The target was pathogenesis-related protein 1 from Brassica.

Target sequence: MSDGLPPLVWDGKLASYATWWANQRRYDCSMTHSTGSYGENLFWGSGSSWAPGFAVQSWVVEGSSYNYNTNSCDGSGMCGHYTQIVWRDTKRLGCASVVCENGAGVFITCNYDPPGNYVGEKPY

Starting minibinder sequence: DELEYWFAYRAREGVIRLLIEAIARSRASRAEKLEQLRSVRRIRRRYGADVDDVLDELEEALR

Predicted complex (target, then binder):
């Protein structure tokens, strides 16, 4: 019995890209998007004990605020992490995680290809 | 690899379940939760996930 979406395909080029970007951020854990053409989800958490499952949960729960009819996010939050995860045309991803220096936290980045979240398009 | 497991597999395999749990725990009104569950059914139709029984049970509990 399937109760989910088919998985994305892990891609080594995307993972290498994500690794490079995470290392660029390791000094301060700054939540800054890279300038590439991939879709990109970022996560930051203070402390050193953030597991990947927390990042997944934080991104997916945005879907509870996503309004499909208006293609918008209710309230003051954003839903772009969720919509990228479920984007209909995205096939591949790669991710990386670093523990930042000086206790700045944990930074996680995932890159997606084809990118999602085009303005005016719905994820499904 | 732990990252591949969570972000490639669990995020996609678990998205509907994680959404249902998030909706149930939220402070949204019952009417808002029911509307959100209708939206979850739309993702089910797109991807063919078989979760109707779980959605039906939660909708009944919210009425």
């Amino acid at each position: 019995m399937s109760d989910g979406l088919p998985p994305l395909v892990w891609d080594g080029k995307l993972a290498s890209y994500a690794t490079w970007w995470a290392n660029q951020r390791r000094y301060d854990c700054s939540m800054t998007h890279s300038t590439g053409s991939y879709g990109e989800n970022l996560f930051w958490g203070s402390g050193s004990s953030w597991a990947p499952g927390f990042a997944v949960q934080s991104w997916v729960v945005e879907g509870s605020s996503y309004n499909y009819n208006t293609n918008s996010c209710d309230g003051s939050g954003m839903c772009g992490h969720y919509t990228q995860i479920v984007w209909r045309d995205t096939k591949r991803l790669g991710c990386a995680s670093v523990v930042c220096e000086n206790g700045a936290g944990v930074f996680i980045t995932c890159n997606y290809d084809p990118p999602g979240n085009y303005v005016g398009e719905k994820p499904y | 690899d732990e990252l591949e497991y969570w972000f490639a597999y669990r995020a996609r395999e678990g998205v509907i379940r994680l959404l249902i749990e998030a909706i149930a725990r939220s402070r949204a009104s019952r009417a808002e939760k029911l509307e959100q569950l209708r939206s979850v059914r739309r993702i089910r139709r797109r991807y063919g996930a078989d979760v109707d029984d779980v959605l039906d049970e939660l909708e009944e509990a919210l009425r």

All structures and effects on binding described here were computed, and are best read as plausible estimates rather than measurements.

## Step 1

The starting design, which served as the first reference, received L19->M, S39->V and V51->Y. Binder L19, in helix 1, lay against target V60, G63 and Y82; S39, in helix 2, grazed target Y66, Y68 and Y124; and the loop residue V51 touched target D3. The combination was predicted to be deleterious and was discarded. The variant could not be placed reliably on the target, and the effects of the three changes could not be separated.

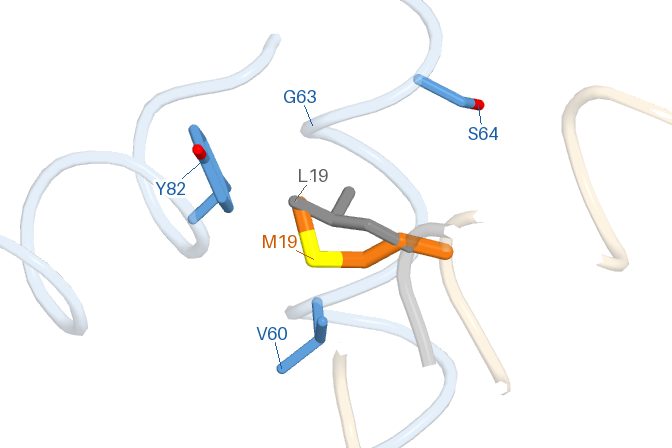
L19->M overlaid on the reference pose near target V60, G63, S64 and Y82, with the old side chain gray, the new one orange and target residues blue. Each close-up shows one of several predicted models, with close polar atoms joined by dashes; the description keeps to bonds found in a majority of the models.

## Step 2

The change I43->L altered a helix 2 residue that contacted target L5 and Y124. The variant was a better predicted binder and became the reference. L43 kept both neighbors and also reached target V86, while binder V15 gained a contact with target Y82. Leucine branches farther from the backbone than isoleucine, which probably let the same volume fit this hydrophobic patch more closely.

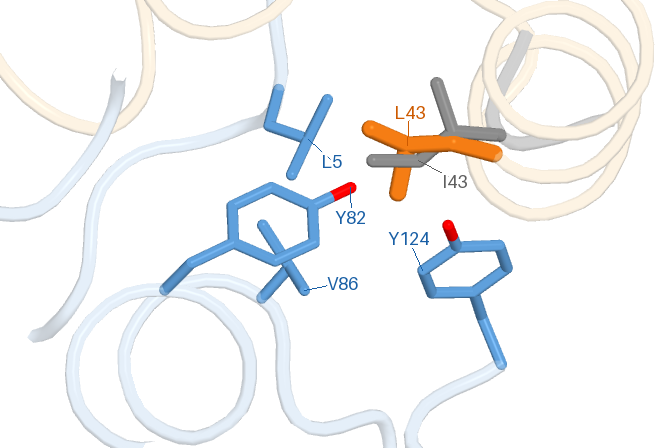
I43->L with target L5, Y82, V86 and Y124.

## Step 3

Y47->I was tested in helix 2, where the tyrosine rested on target L5 and P6 and hydrogen-bonded to the backbone of target V86 and W87. It was predicted to be strongly deleterious and was not kept. No dependable binding mode emerged. Isoleucine is shorter and has no hydroxyl, so it presumably could neither cover the same surface nor satisfy those backbone groups.

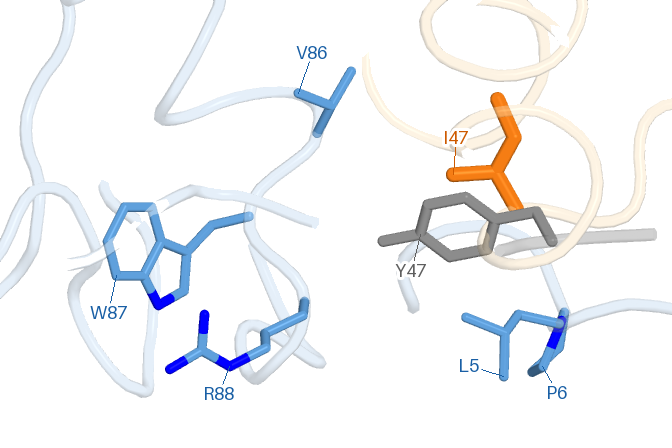
Y47->I with target L5, P6, V86, W87 and R88.

## Step 4

In helix 1, L18->A replaced a leucine that leaned on target V60. This gave a much poorer predicted binder, and the reference stayed in place. A18 made only marginal contact with V60, and binder A49 lost its contact with target G4. Reduced hydrophobic coverage may have contributed, although these small differences did not readily account for so large an effect.

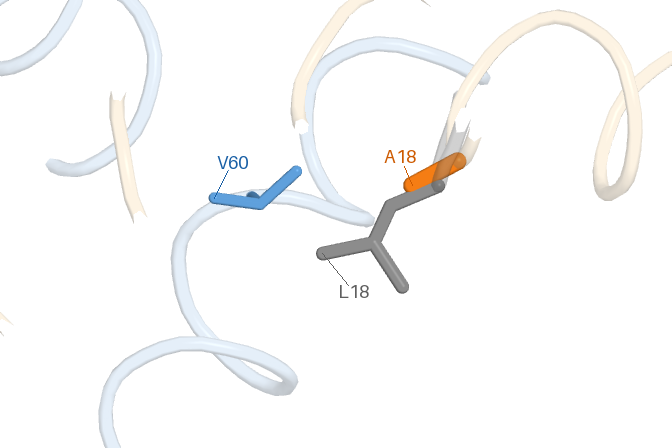
L18->A with target V60.

## Step 5

F7->D, A8->K and S39->F were introduced together. Binder F7, in helix 1, sat among target P52, A55, V56, W59, C95, I108 and C110. The backbone of A8 hydrogen-bonded to that of target L8, and S39 now formed a hydrogen bond with target Y124. The set was predicted to be highly deleterious and was dropped. The position of the variant was uncertain. Burying an aspartate in a nonpolar pocket would be costly, but the added bulk at positions 8 and 39 could also have been responsible.

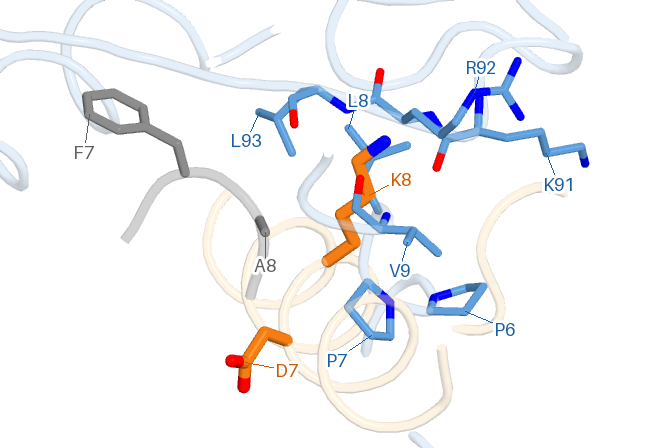
F7->D and A8->K overlaid on the reference pose near target P6, P7, L8, V9, K91, R92 and L93.

## Step 6

V15->I added a methylene group to a helix 1 residue in contact with target L5, V60 and Y82. The result was a far poorer predicted binder, so valine was retained. I15 touched the same target residues, while binder A49 lost its contact with target G4. The contacts left the size of the penalty unexplained; possibly the site had no room for a larger side chain.

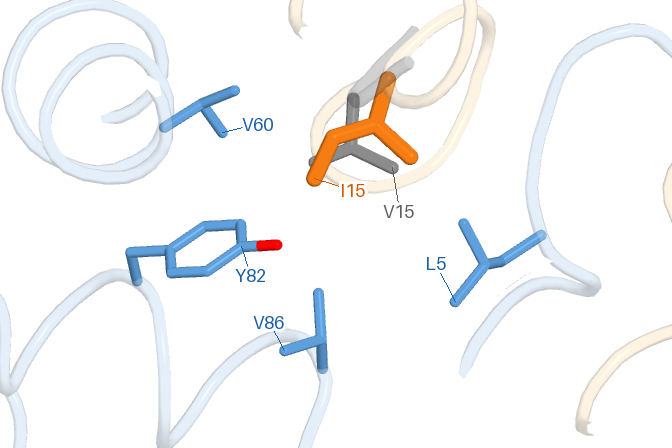
V15->I with target L5, V60, Y82 and V86.

## Step 7

L43->F exchanged the helix 2 leucine lying against target L5, V86 and Y124 for an aromatic residue. The change was predicted to be strongly deleterious and was rejected. The complex could no longer be modelled with confidence. All three residues tried here were hydrophobic, so the preference for leucine over isoleucine and phenylalanine probably reflected shape, with the rigid ring too large for the space.

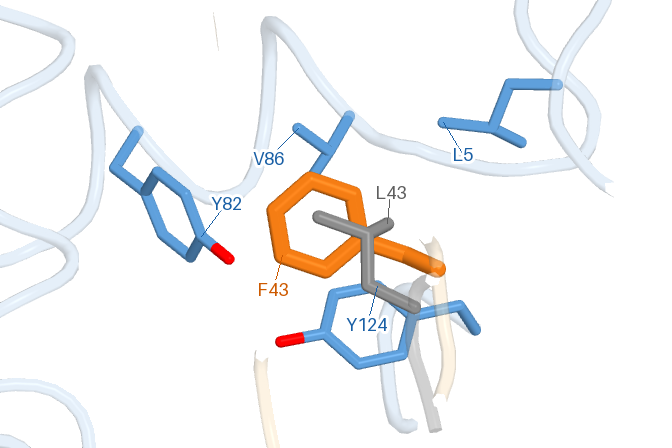
L43->F with target L5, Y82, V86 and Y124.

## Step 8

This step combined E4->R, L18->A and V54->E. In helix 1, binder E4 touched target W10 and L18 touched target V60, whereas V54, in helix 3, had no persistent target contact. Together they were predicted to be beneficial, and all three entered the reference. R4 still lay against W10, A18 only brushed V60, and E54 remained off the interface.

Because L18->A alone had been strongly deleterious in the predictions on the same background, E4->R, V54->E or both apparently offset it. Arginine can form a cation–π interaction with tryptophan, and glutamate suits a helix better than valine does, but neither change was tested alone.

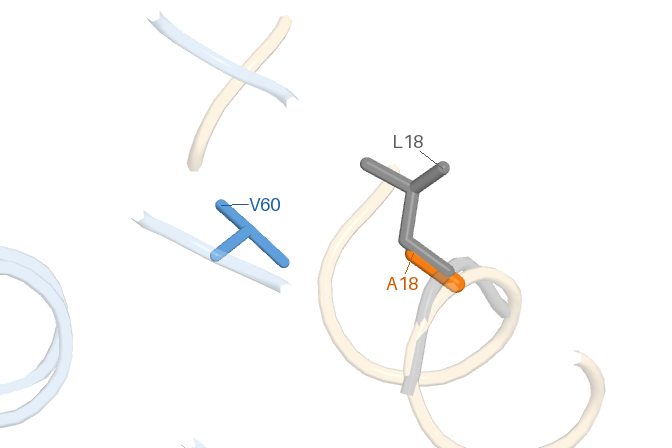
L18->A with target V60.

## Step 9

F7->I placed a branched aliphatic residue where the binder's phenyl ring met target P52, A55, V56, W59, C95, I108 and C110. The variant was a much poorer predicted binder and was set aside. It had no well-defined placement on the target. Hydrophobicity alone seemed insufficient, perhaps because isoleucine could not reach as far into the pocket as the ring did.

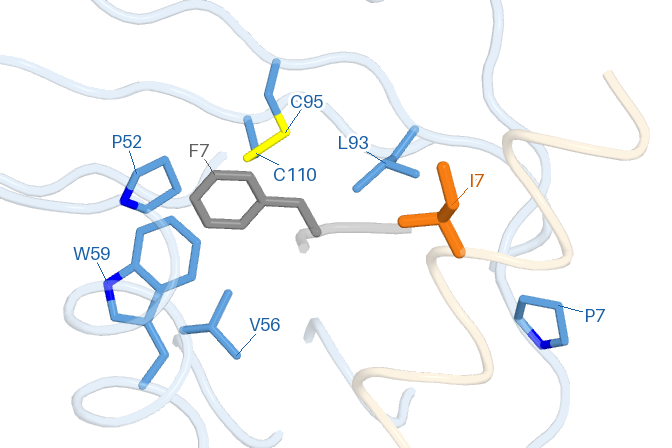
F7->I overlaid on the reference pose near target P7, P52, V56, W59, L93, C95 and C110.

## Step 10

A11->D altered a helix 1 alanine whose methyl group faced target V56. A strongly deleterious effect was predicted, and alanine was kept. The modelled binding mode became unreliable. A carboxylate pressed against valine would lose its water without gaining a polar partner, and aspartate is also a poor helix former; either could explain the result.

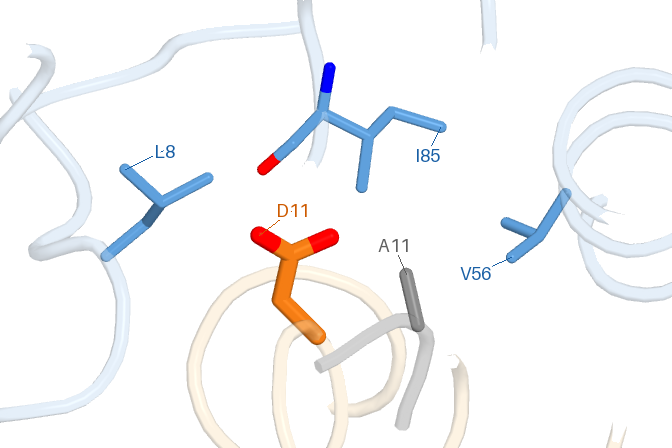
A11->D with target L8, V56 and I85.

## Step 11

R12->Y was made in helix 1. Binder R12 ran along target L5, P6, P7 and L8, hydrogen-bonded through its side chain to the backbone of target P6 and I85, and shared a main-chain hydrogen bond with target L5. The variant was a far poorer predicted binder and was not adopted. No trustworthy arrangement of the complex was found. Arginine offers a flexible nonpolar stem tipped with hydrogen-bond donors, a combination that a stiff phenol probably could not reproduce.

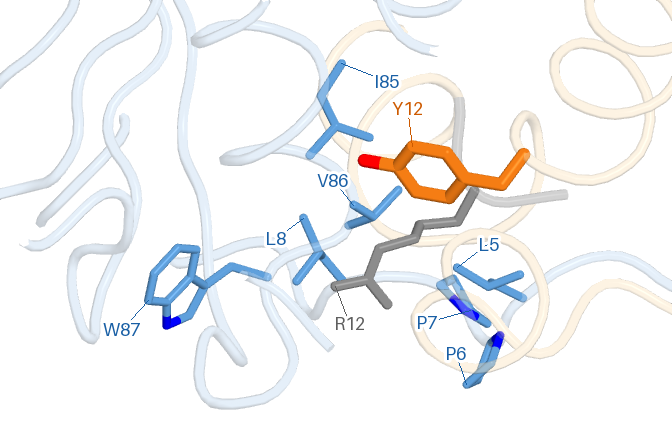
R12->Y overlaid on the reference pose near target L5, P6, P7, L8, I85, V86 and W87.

## Step 12

R46->G removed a helix 2 side chain that contacted target R88 and Y124 and brought its positive charge close to that of R88. The change was predicted to be deleterious, leaving the reference as it was. G46 formed a backbone hydrogen bond with R88 but no longer touched Y124. Any relief of repulsion was presumably outweighed by the lost packing or by glycine's tendency to loosen helices.

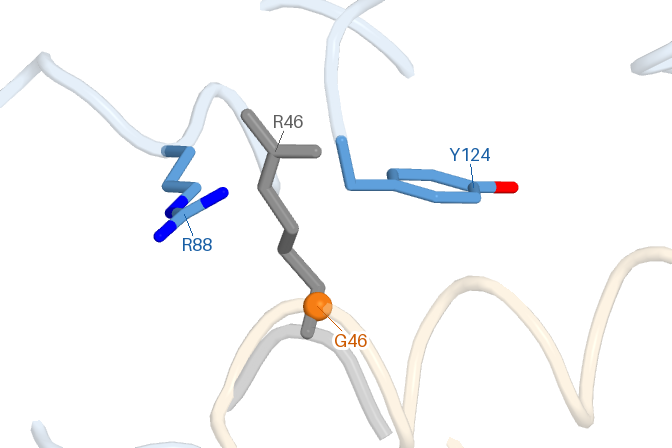
R46->G with target R88 and Y124.

## Step 13

I23->M, Q36->N and Y47->F were applied at once. Binder I23, in helix 1, touched target S64, and Q36, in helix 2, hydrogen-bonded to the S64 backbone. Y47 covered target L5 and P6 and bonded to the backbone of V86 and W87. The combination was predicted to be highly deleterious and was abandoned. Its position on the target was left in doubt. Phenylalanine lacks the hydroxyl and asparagine is shorter than glutamine, so hydrogen bonds may have been lost at both sites, although no single change could be blamed.

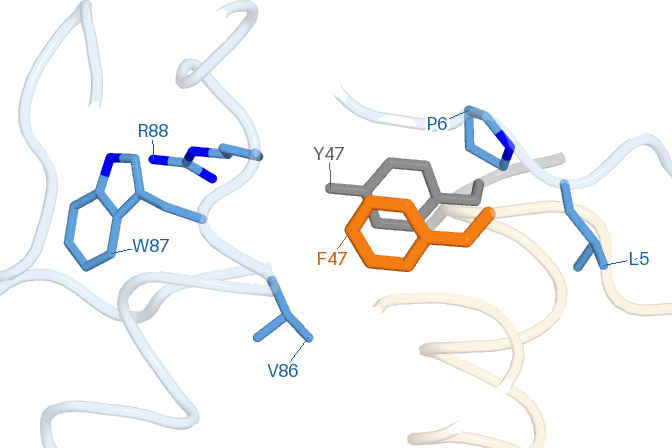
Y47->F with target L5, P6, V86, W87 and R88.

## Step 14

R44->Q neutralized a helix 2 residue that lay against target D3 and formed a salt bridge with it. This produced a better predicted binder, which became the reference. Q44 had no lasting contact with the target, so the contacts did not explain the gain. The salt bridge may have been worth little, since binder R17 could also pair with D3, and glutamine may have eased repulsion among the many arginines of helix 2.

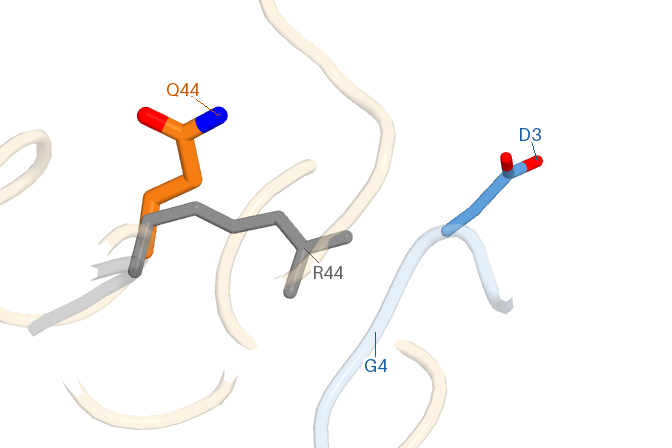
R44->Q with target D3 and G4.

## Step 15

F7->L put leucine in place of the helix 1 phenylalanine surrounded by target P52, A55, V56, W59, C95, I108 and C110. The change was predicted to be strongly deleterious and was not carried forward. The variant did not settle into a convincing bound position. As with isoleucine, a smaller aliphatic group probably filled the pocket less well than a flat aromatic ring.

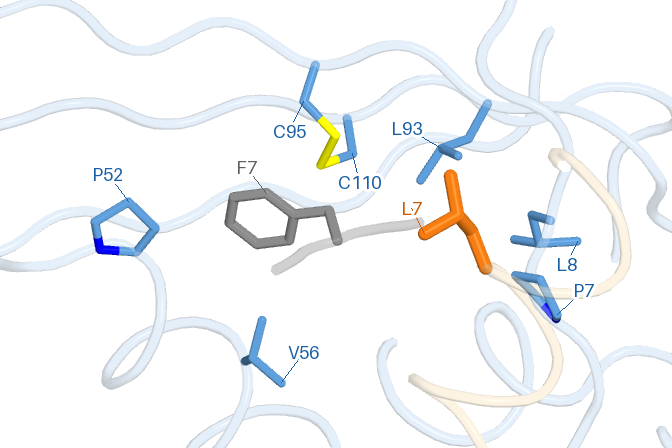
F7->L overlaid on the reference pose near target P7, L8, P52, V56, L93, C95 and C110.

## Step 16

F7->K introduced a long, flexible side chain at the same binder position, whose ring contacted the pocket that included target V56, W59 and I108. The variant was a much poorer predicted binder, and F7 stayed. Its docking was again uncertain. Lysine lacked the ring's shape, like the other replacements, and would also have carried a charge into nonpolar surroundings.

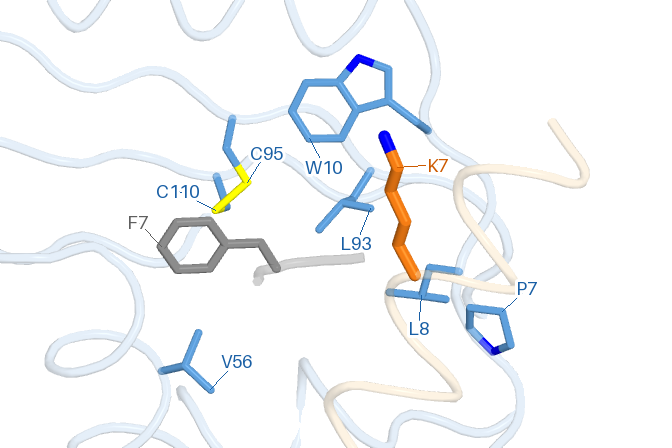
F7->K overlaid on the reference pose near target P7, L8, W10, V56, L93, C95 and C110.

## Step 17

L3->I altered a residue near the start of helix 1 that contacted target W10, P52, A96 and S97. It was predicted to be neutral, and the reference was retained. I3 stayed against W10 and reached target C95, but lost P52, A96 and S97. This end of the interface appeared to accommodate either isomer.

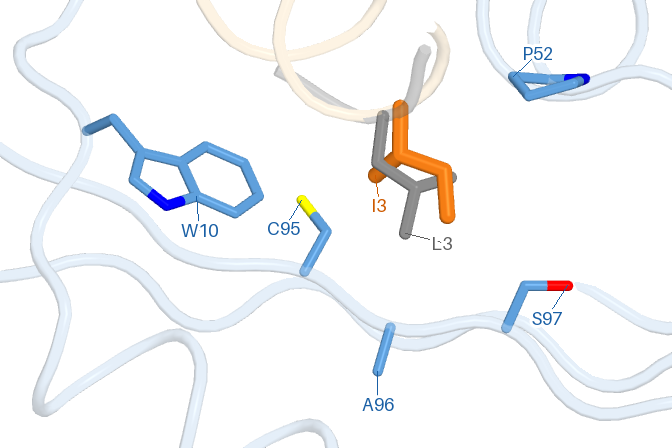
L3->I with target W10, P52, C95, A96 and S97.

## Final design

The best design was the reference from step 14, carrying E4->R, L18->A, I43->L, R44->Q and V54->E. It was a far better predicted binder than the starting design, and its interface was modelled with confidence.

Final sequence: DELRYWFAYRAREGVIRALIEAIARSRASRAEKLEQLRSVRRLQRRYGADVDDELDELEEALR

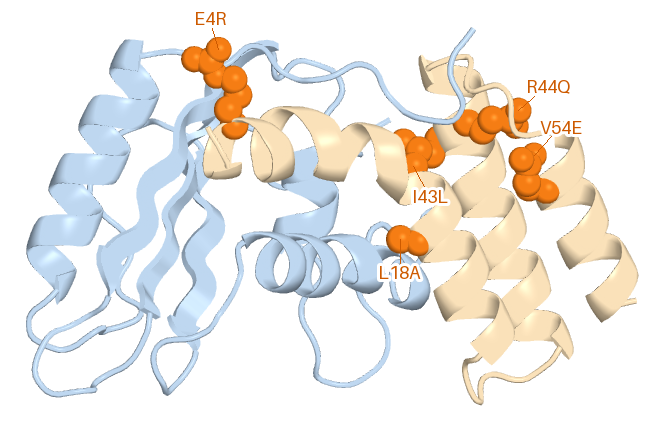
The final complex, with the target pale blue, the binder pale orange and side chains that differ from the start as orange spheres.

## What the predictions favored

Along binder helix 1, the predictions favored phenylalanine at position 7, in the pocket that included target V56, W59, C95 and I108; aliphatic and charged replacements fared badly. They preferred alanine to aspartate at 11, against target V56, and valine to isoleucine at 15, beside target L5, V60 and Y82. Arginine was favored at 12, where it lined the target's L5–L8 loop and bonded to the backbone of P6 and I85. Position 3 accepted leucine or isoleucine.

Along helix 2, they favored leucine at 43, against target L5, V86 and Y124, and tyrosine at 47, bonded to the backbone of target V86 and W87. Arginine was preferred to glycine at 46, next to target Y124, whereas the salt bridge from position 44 to target D3 was dispensable. A18 was favored only in company with R4 and E54.

Overall, the predictions favored closely fitted hydrophobic side chains together with hydrogen bonds to the target backbone. They argued against placing charges on the nonpolar surface, enlarging positions 15 or 43, and replacing F7, R12 or Y47.